# Fitting a helical minibinder to a DUF433 protein

An oily side chain gains by leaving water, while a polar one needs a partner to replace the water it gives up. The site on this DUF433 domain-containing protein from Bacteroidota posed both problems at once, mixing isoleucines and phenylalanines with amides, charges and exposed backbone.

Target sequence: MKFENKAEIGNGIYTLPDLASILDLDYYKVSKLLNEYWNKRLADNFGSKYSWSIGKNKAVSFHTLVEFYMFYQLKESGVTTQSILKAHRELSETYLTPFPFAKSEILERISCFGKKIVLEISEDLIINLDSTKQLNLKFIKNFMHKLDFDSNNLAKRLYPLGKKNSVVVDPKHQFGQPTLKGTNLFPETIFNLYNNEESKKFIASSYDISVKQVNDAINYCKSKNAA

Starting binder, 81 residues: DLDELIEEVAETVRSAKNTEEDREKIHELFIKVLEEIKSEKHELLKDHDHDHGHNHDKLQSLEEHFLLLEELYIEFQERYN

In silico complex, binder last:
Amino acid sequence: MKFENKAEIGNGIYTLPDLASILDLDYYKVSKLLNEYWNKRLADNFGSKYSWSIGKNKAVSFHTLVEFYMFYQLKESGVTTQSILKAHRELSETYLTPFPFAKSEILERISCFGKKIVLEISEDLIINLDSTKQLNLKFIKNFMHKLDFDSNNLAKRLYPLGKKNSVVVDPKHQFGQPTLKGTNLFPETIFNLYNNEESKKFIASSYDISVKQVNDAINYCKSKNAA
Amino acid sequence: DLDELIEEVAETVRSAKNTEEDREKIHELFIKVLEEIKSEKHELLKDHDHDHGHNHDKLQSLEEHFLLLEELYIEFQERYN
């Protein structure tokens, strides 16, 4: 099984600040996911790591970013950390992938056959989906709808606010920085003009984008908890 | 200075001999420059709420720096295929 633990442009290079910003999480929550859970609880069992050093920072690939997103979605659905990590490890071993939460086939199996998949892997790998079964299944399908998948069934793009919002995270475009789909524009560039009291119509005309795209950028930036 | 770093990448890509050592050196240079651009963006966004006019020009410059580096990386990949 091949871990992504070195910098490869096109696979995504996301520092901890990148992860915190894109996932709308506190830096310390992202640091804990990486250092205590993914690298320690998951990767150490395979003699590997999910991260590498980049300058004074740590970085991860796009697939790890997607898995961190899934982790918090499962947590919000009432699944315990221990259950999530155990399920991840067992799915990694069963499907021979370090990124089970980024594979469409595995996500679809969880969403459609949640209890069945747990029982087929091991009774010890109950992620407690039965008590929140309907919510977890709908939630996983909603998560999958925020993703595009490649021909290997791996996530290749993320839409943090869903595909109706034009902000996209694509590791093969602008080095994976969030942009407005079809452009090189950062949502923050648009938001900065809006905060400088420029009209939405003027901003749209200036960048040859729609007012909807301007609103999408503003909504993305307003949704962030970054200090 | 990011303009100087990106010019260093461009010169290095143009002058490279297609050896494995040159490929690794160029790749490391790309990663170093990318880290600098990301650091500048994060620092600028930290100030976003406090400096309305100055930050817009800097954000556009960073958009151009990311784009230029990406174009150089595509050129680098094409030379080594």

All structures and binding changes here were computer predictions, not laboratory observations. A script chose the substitutions, making each trial on the template, the best design up to that point. Substituted residues always belong to the binder, which met the target mainly through its second and third helices.

## The edge near the target's Ala7

Trial 1 combined His27Tyr in helix 2 with Gln77Lys in helix 3. His27 had rested on the target's Ala7 and hydrogen-bonded to its backbone, while Gln77 had no lasting contact. The variant was expected to be a stronger binder and became the template. Tyr27 stayed against Ala7, and Lys77 grazed the target's Glu8. The larger ring may have covered this edge better, though neither substitution was tested alone.

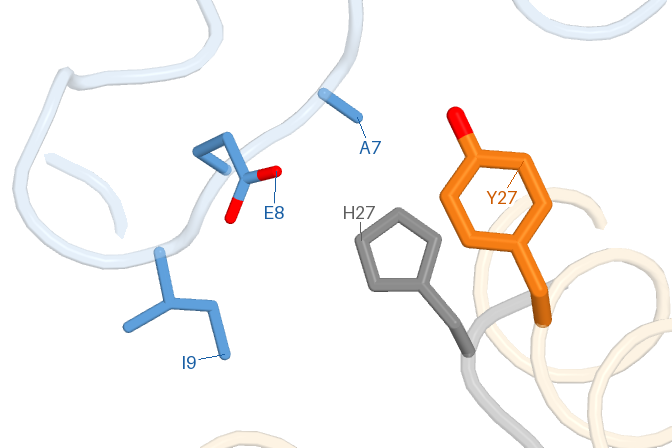
His27Tyr beside the target's Ala7, Glu8 and Ile9, with the old side chain gray, the new one orange and target residues blue. The close-ups each come from a single predicted structure, whose polar contacts are dashed; only those that persist from model to model count as bonds in the text.

## Helix 3 and the target's loops

Trial 2 made Gln60His and Glu63Asp. Gln60 had hydrogen-bonded to the target's Tyr207, and Glu63 to its Thr189 and the backbone of Phe186. A much weaker binder was expected, and the template stayed. The binder shifted, His60 lost touch with the target, and Asp63 kept the Thr189 bond but not the one to Phe186. A shorter carboxylate may have been buried without enough partners, although His60 could share the blame.

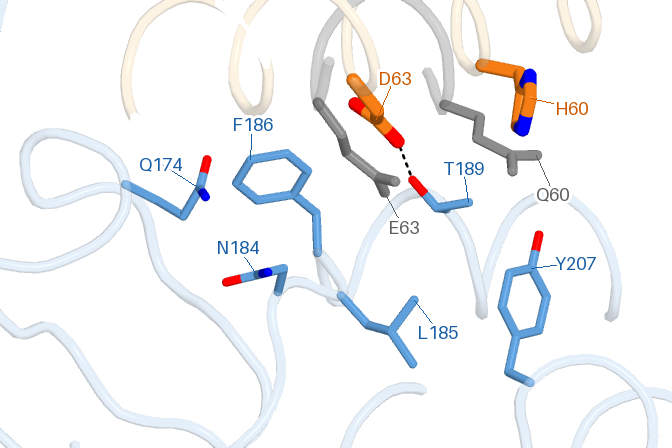
Glu63Asp and Gln60His with the target's Gln174, Phe186, Thr189 and Tyr207.

In trial 3, Phe30Met accompanied Phe66Ile. Both rings had touched the target's Phe175, and Phe66 also met its Gln177 and Phe186. This design was expected to be a weaker binder and was dropped. Met30 contacted the target's Ile9 instead, while Ile66 lost Gln177 and picked up Gln174. Flat rings probably suited this aromatic patch better than aliphatic chains.

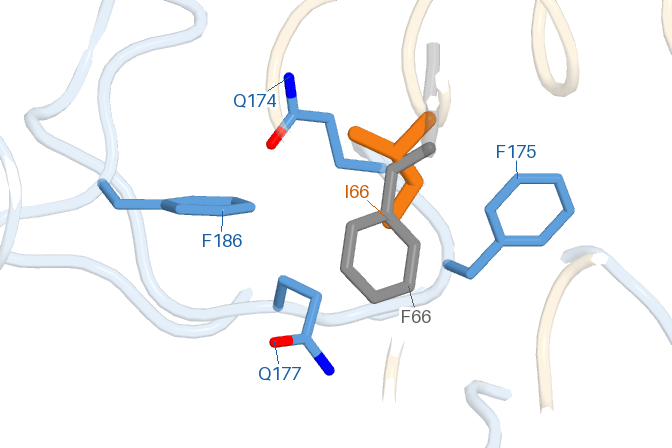
Phe66Ile among the target's Gln174, Phe175, Gln177 and Phe186.

Trial 4 paired Ile31Leu with Glu63Gly. Ile31 had leaned on the target's Ile54. Glu63 had lain against the target's Leu185 and Phe186, with hydrogen bonds to Thr189 and the Phe186 backbone. The result was expected to be a stronger binder, so both substitutions entered the template. Leu31 still met Ile54, and Gly63 kept only a bond from its backbone to the target's Gln174. The contacts did not explain the gain. Perhaps burying an acid at 63 had cost more than its bonds repaid, or leucine simply fitted better at 31.

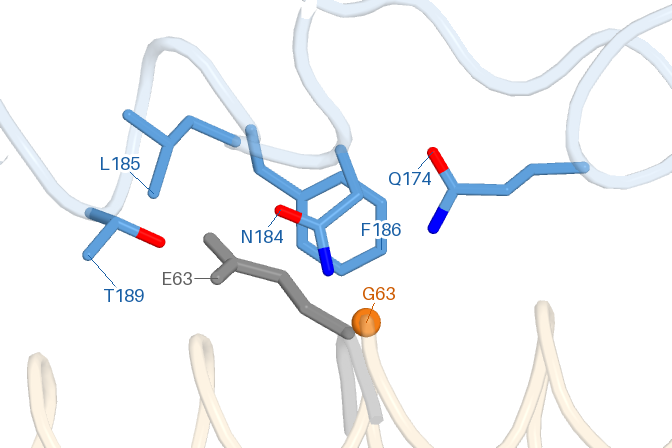
Glu63Gly opposite the target's Gln174, Leu185, Phe186 and Thr189.

## Around the target's Phe175 and Phe186

Trial 5 introduced Leu34Asn and Glu70Lys. Leu34 had nestled among the target's Ile13, Ile54 and Phe175. Glu70 had touched its His173 and Phe175 and hydrogen-bonded to the Gln174 backbone. The pair was expected to give a much weaker binder and was discarded. No reliable bound arrangement emerged. Putting an amide in an oily pocket and reversing a charge near the target's Lys172 were both plausible causes.

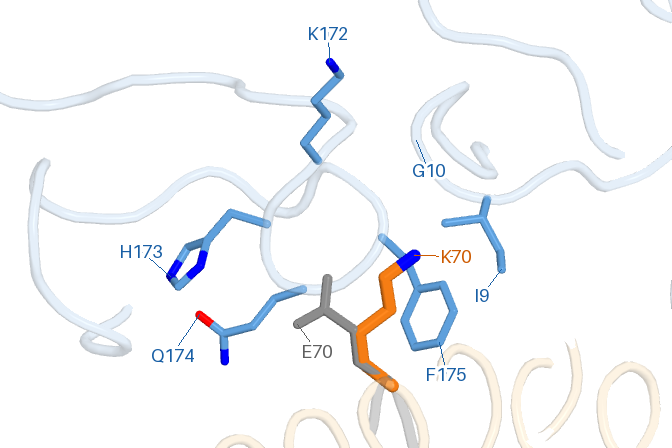
Glu70Lys, laid onto the template's pose, near the target's Lys172, His173, Gln174 and Phe175.

Asp57Glu and Phe66Tyr made up trial 6. Asp57 had no regular partner, whereas Phe66 sat against the target's Gln174, Phe175, Gln177 and Phe186. The variant was expected to be about as strong a binder as the template, which was retained. Glu57 remained unengaged and Tyr66 kept the same neighbors, suggesting that the ring mattered and an added hydroxyl was tolerated.

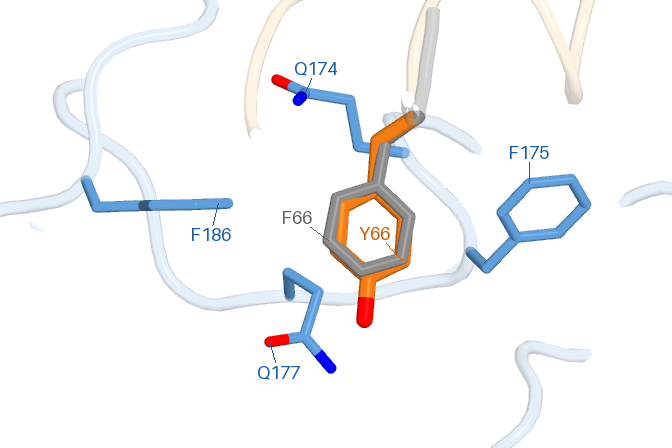
Phe66Tyr with the target's Gln174, Phe175, Gln177 and Phe186.

Trial 7 brought Leu59His and Leu62Tyr to helix 3. Leu59 had covered the target's Phe186, Glu188 and Thr189, while Leu62 only brushed Phe186. Expected to be a weaker binder, this design was set aside. His59 merely skimmed the target's Asn192, and Tyr62 its Glu188. The more polar rings apparently failed to replace leucine's close packing.

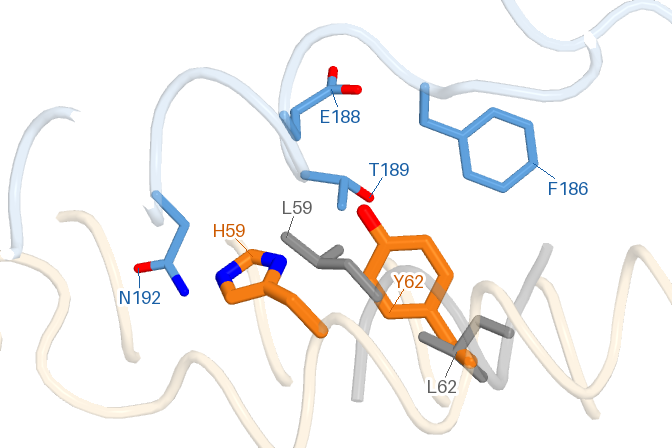
Leu59His and Leu62Tyr near the target's Phe186, Glu188, Thr189 and Asn192.

Trial 8 tested Leu34Phe with Asn55Leu. Leu34 had filled the space between the target's Ile13, Ile54 and Phe175, and Asn55 had lightly touched its Asn192. A weaker binder was expected, so neither was kept. Phe34 reached the same residues and Leu55 settled on Asn192, but the binder's Lys38 lost its hold on the target's Ile13 and Thr15. The bulkier ring may have crowded that corner.

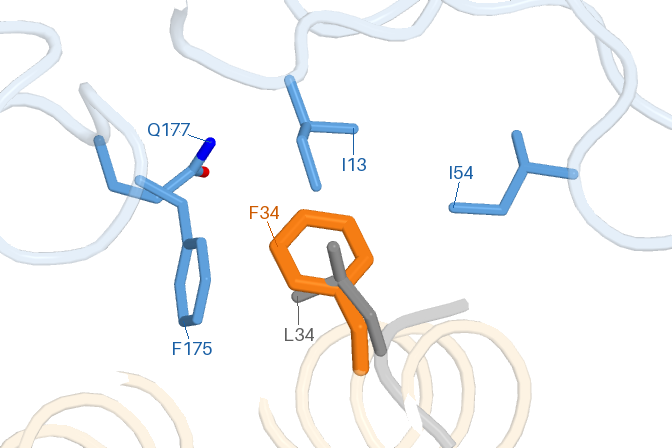
Leu34Phe among the target's Ile13, Ile54, Phe175 and Gln177.

In trial 9, Leu34His came with Leu69Arg. The two leucines had contacted the target's Phe175 from different helices. The variant was expected to be a far weaker binder and was rejected. It had no dependable docked position, plausibly because polar and charged groups now occupied a greasy contact.

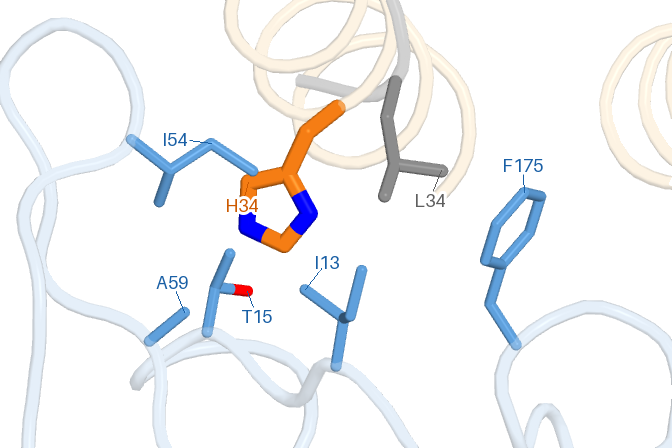
Leu34His, laid onto the template's pose, beside the target's Ile13, Ile54 and Phe175.

Trial 10 joined Glu64Met to Leu69Arg. Glu64 had made no persistent contact, while Leu69 lay on the target's Phe175. Here too a much weaker binder was expected, and the template stood. The complex could not be placed with confidence even with Leu34 intact, which pointed to the arginine as a likely problem in its own right.

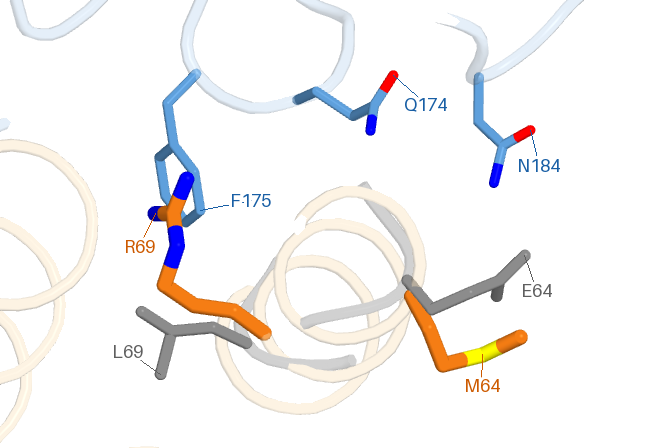
Leu69Arg and Glu64Met, laid onto the template's pose, with the target's Gln174, Phe175 and Asn184.

## Helix 2 and its neighbors

Trial 11 shortened side chains with Glu35Asp and Lys41Asn. Glu35 had touched the target's Ile54 and hydrogen-bonded to Asn57. Lys41 had lain along the target's Phe186 and bonded to Gln177. The design was expected to be a weaker binder and went no further. Asp35 preserved its contacts, but Asn41 hardly reached Gln177 and left Phe186, so lost length at 41 seemed the likelier cause.

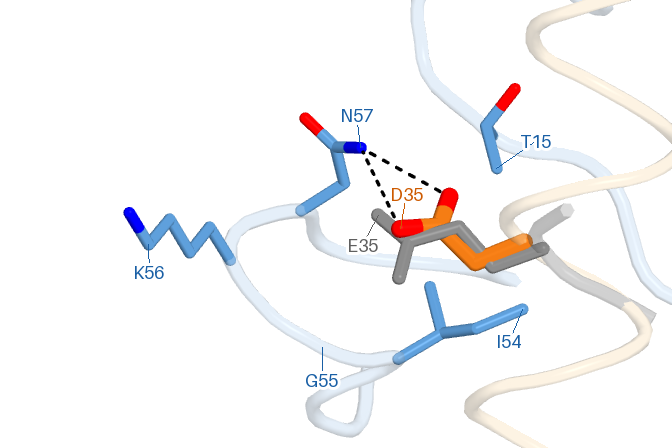
Glu35Asp near the target's Ile54, Gly55 and Asn57.

Trial 12 combined Leu2Ile in helix 1 with Leu34Asn. Leu2 had no steady contact, whereas Leu34 bridged the target's Ile13, Ile54 and Phe175. This variant was expected to be a far weaker binder and was not adopted. Ile2 stayed out of the interface, and Asn34 retained only Ile13. With so mild a companion substitution, this was the clearest hint that the pocket needed a well-fitting nonpolar side chain.

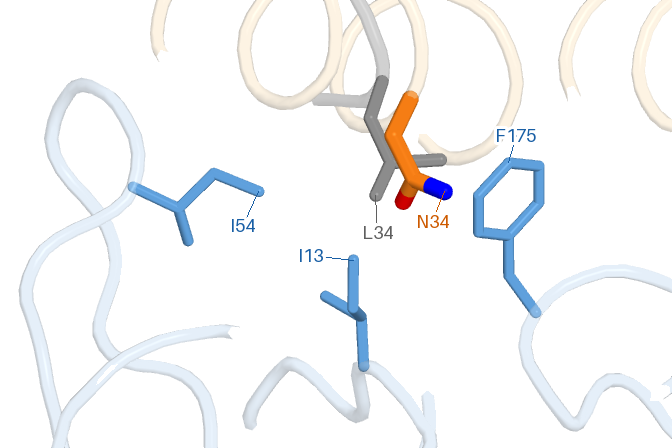
Leu34Asn with the target's Ile13, Ile54 and Phe175.

Trial 13 made Leu31Asn and Glu70Ile. Leu31 had rested on the target's Ile54, and Glu70 had bonded to its Gln174 backbone. A much weaker binder was expected, leaving the template unchanged. No trustworthy complex was obtained. Each substitution may have mismatched its surroundings: an amide faced hydrocarbon, and a hydrocarbon faced a backbone group needing a partner.

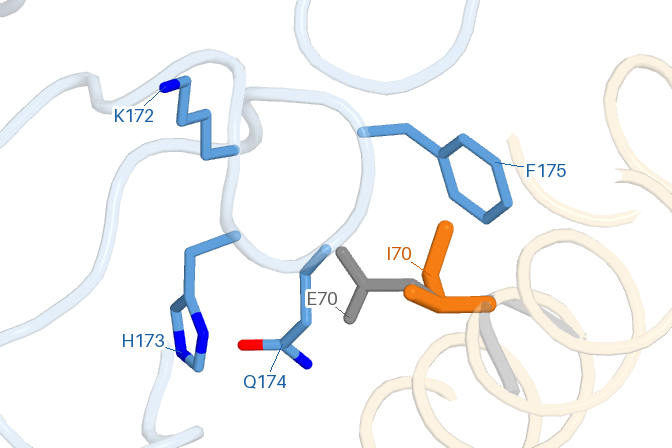
Glu70Ile, laid onto the template's pose, beside the target's Lys172, His173, Gln174 and Phe175.

Lys38Ser and Leu69Pro formed trial 14. Lys38 had made a salt bridge with the target's Asp18 and a hydrogen bond to its Ile13 backbone, while Leu69 touched its Phe175. The design was expected to be a far weaker binder and was abandoned. Its placement was uncertain. Serine was probably too short and lacked the charge, and proline could have distorted helix 3.

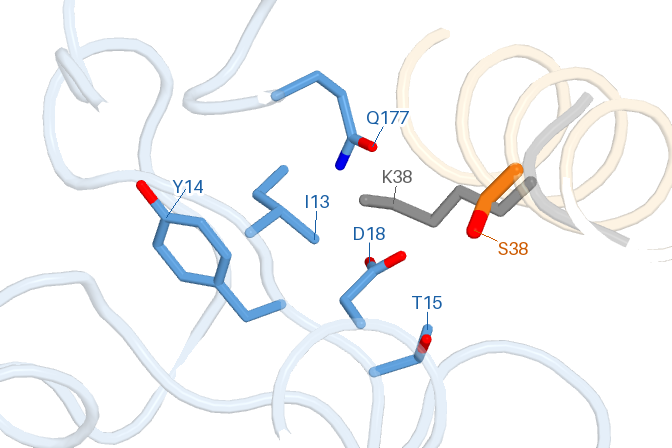
Lys38Ser with the target's Ile13, Thr15 and Asp18.

Trial 15 paired Lys41Ala with Glu70Lys. Lys41 had engaged the target's Gln177 and Phe186, and Glu70 its loop from His173 to Phe175. The expectation was a much weaker binder, and the template was kept. No convincing pose was found. Alanine could not offer lysine's reach, and lysine could not accept a hydrogen bond as glutamate can, so either may have contributed.

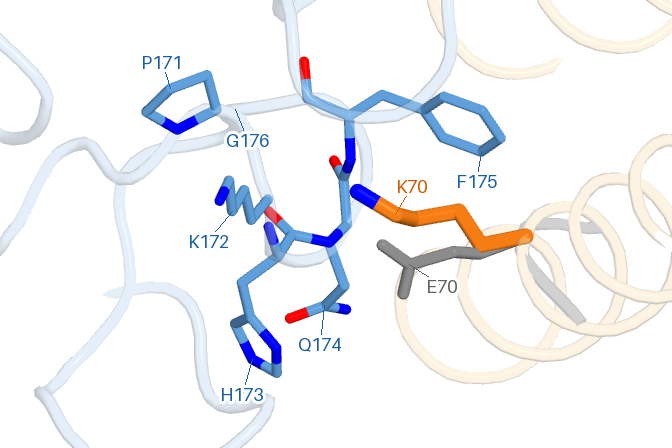
Glu70Lys, laid onto the template's pose, near the target's Lys172, His173, Gln174 and Phe175.

## What this target wants

The best design came from trial 4 and carried His27Tyr, Ile31Leu, Glu63Gly and Gln77Lys. It was expected to be a stronger binder than the start, with a confidently modelled interface.

Final binder: DLDELIEEVAETVRSAKNTEEDREKIYELFLKVLEEIKSEKHELLKDHDHDHGHNHDKLQSLGEHFLLLEELYIEFKERYN

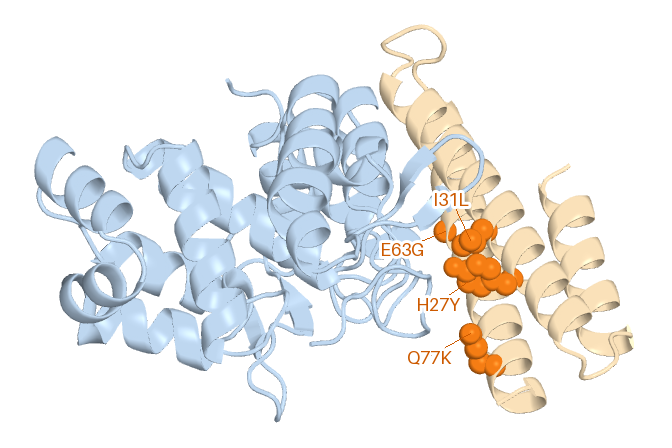
The final complex, with the target pale blue, the binder pale orange and side chains that differ from the start as orange spheres.

The predictions favored a nonpolar center on the binder: leucines at 31, 34 and 69 against the target's Ile13, Ile54 and Phe175, leucine at 59 on its Phe186, and phenylalanine or tyrosine at 66. Around that center they favored long polar side chains, with the binder's Lys38 reaching Asp18, Lys41 reaching Gln177 and Glu70 meeting the Gln174 backbone. Tyr27 and Gly63 belonged to improved designs, although neither was isolated.

With the caveat that substitutions always came in pairs, the predictions argued against polar residues in the center, extra bulk at 34, shortened lysines at 38 and 41, aspartate at 63, proline at 69 and giving up the acid at 70.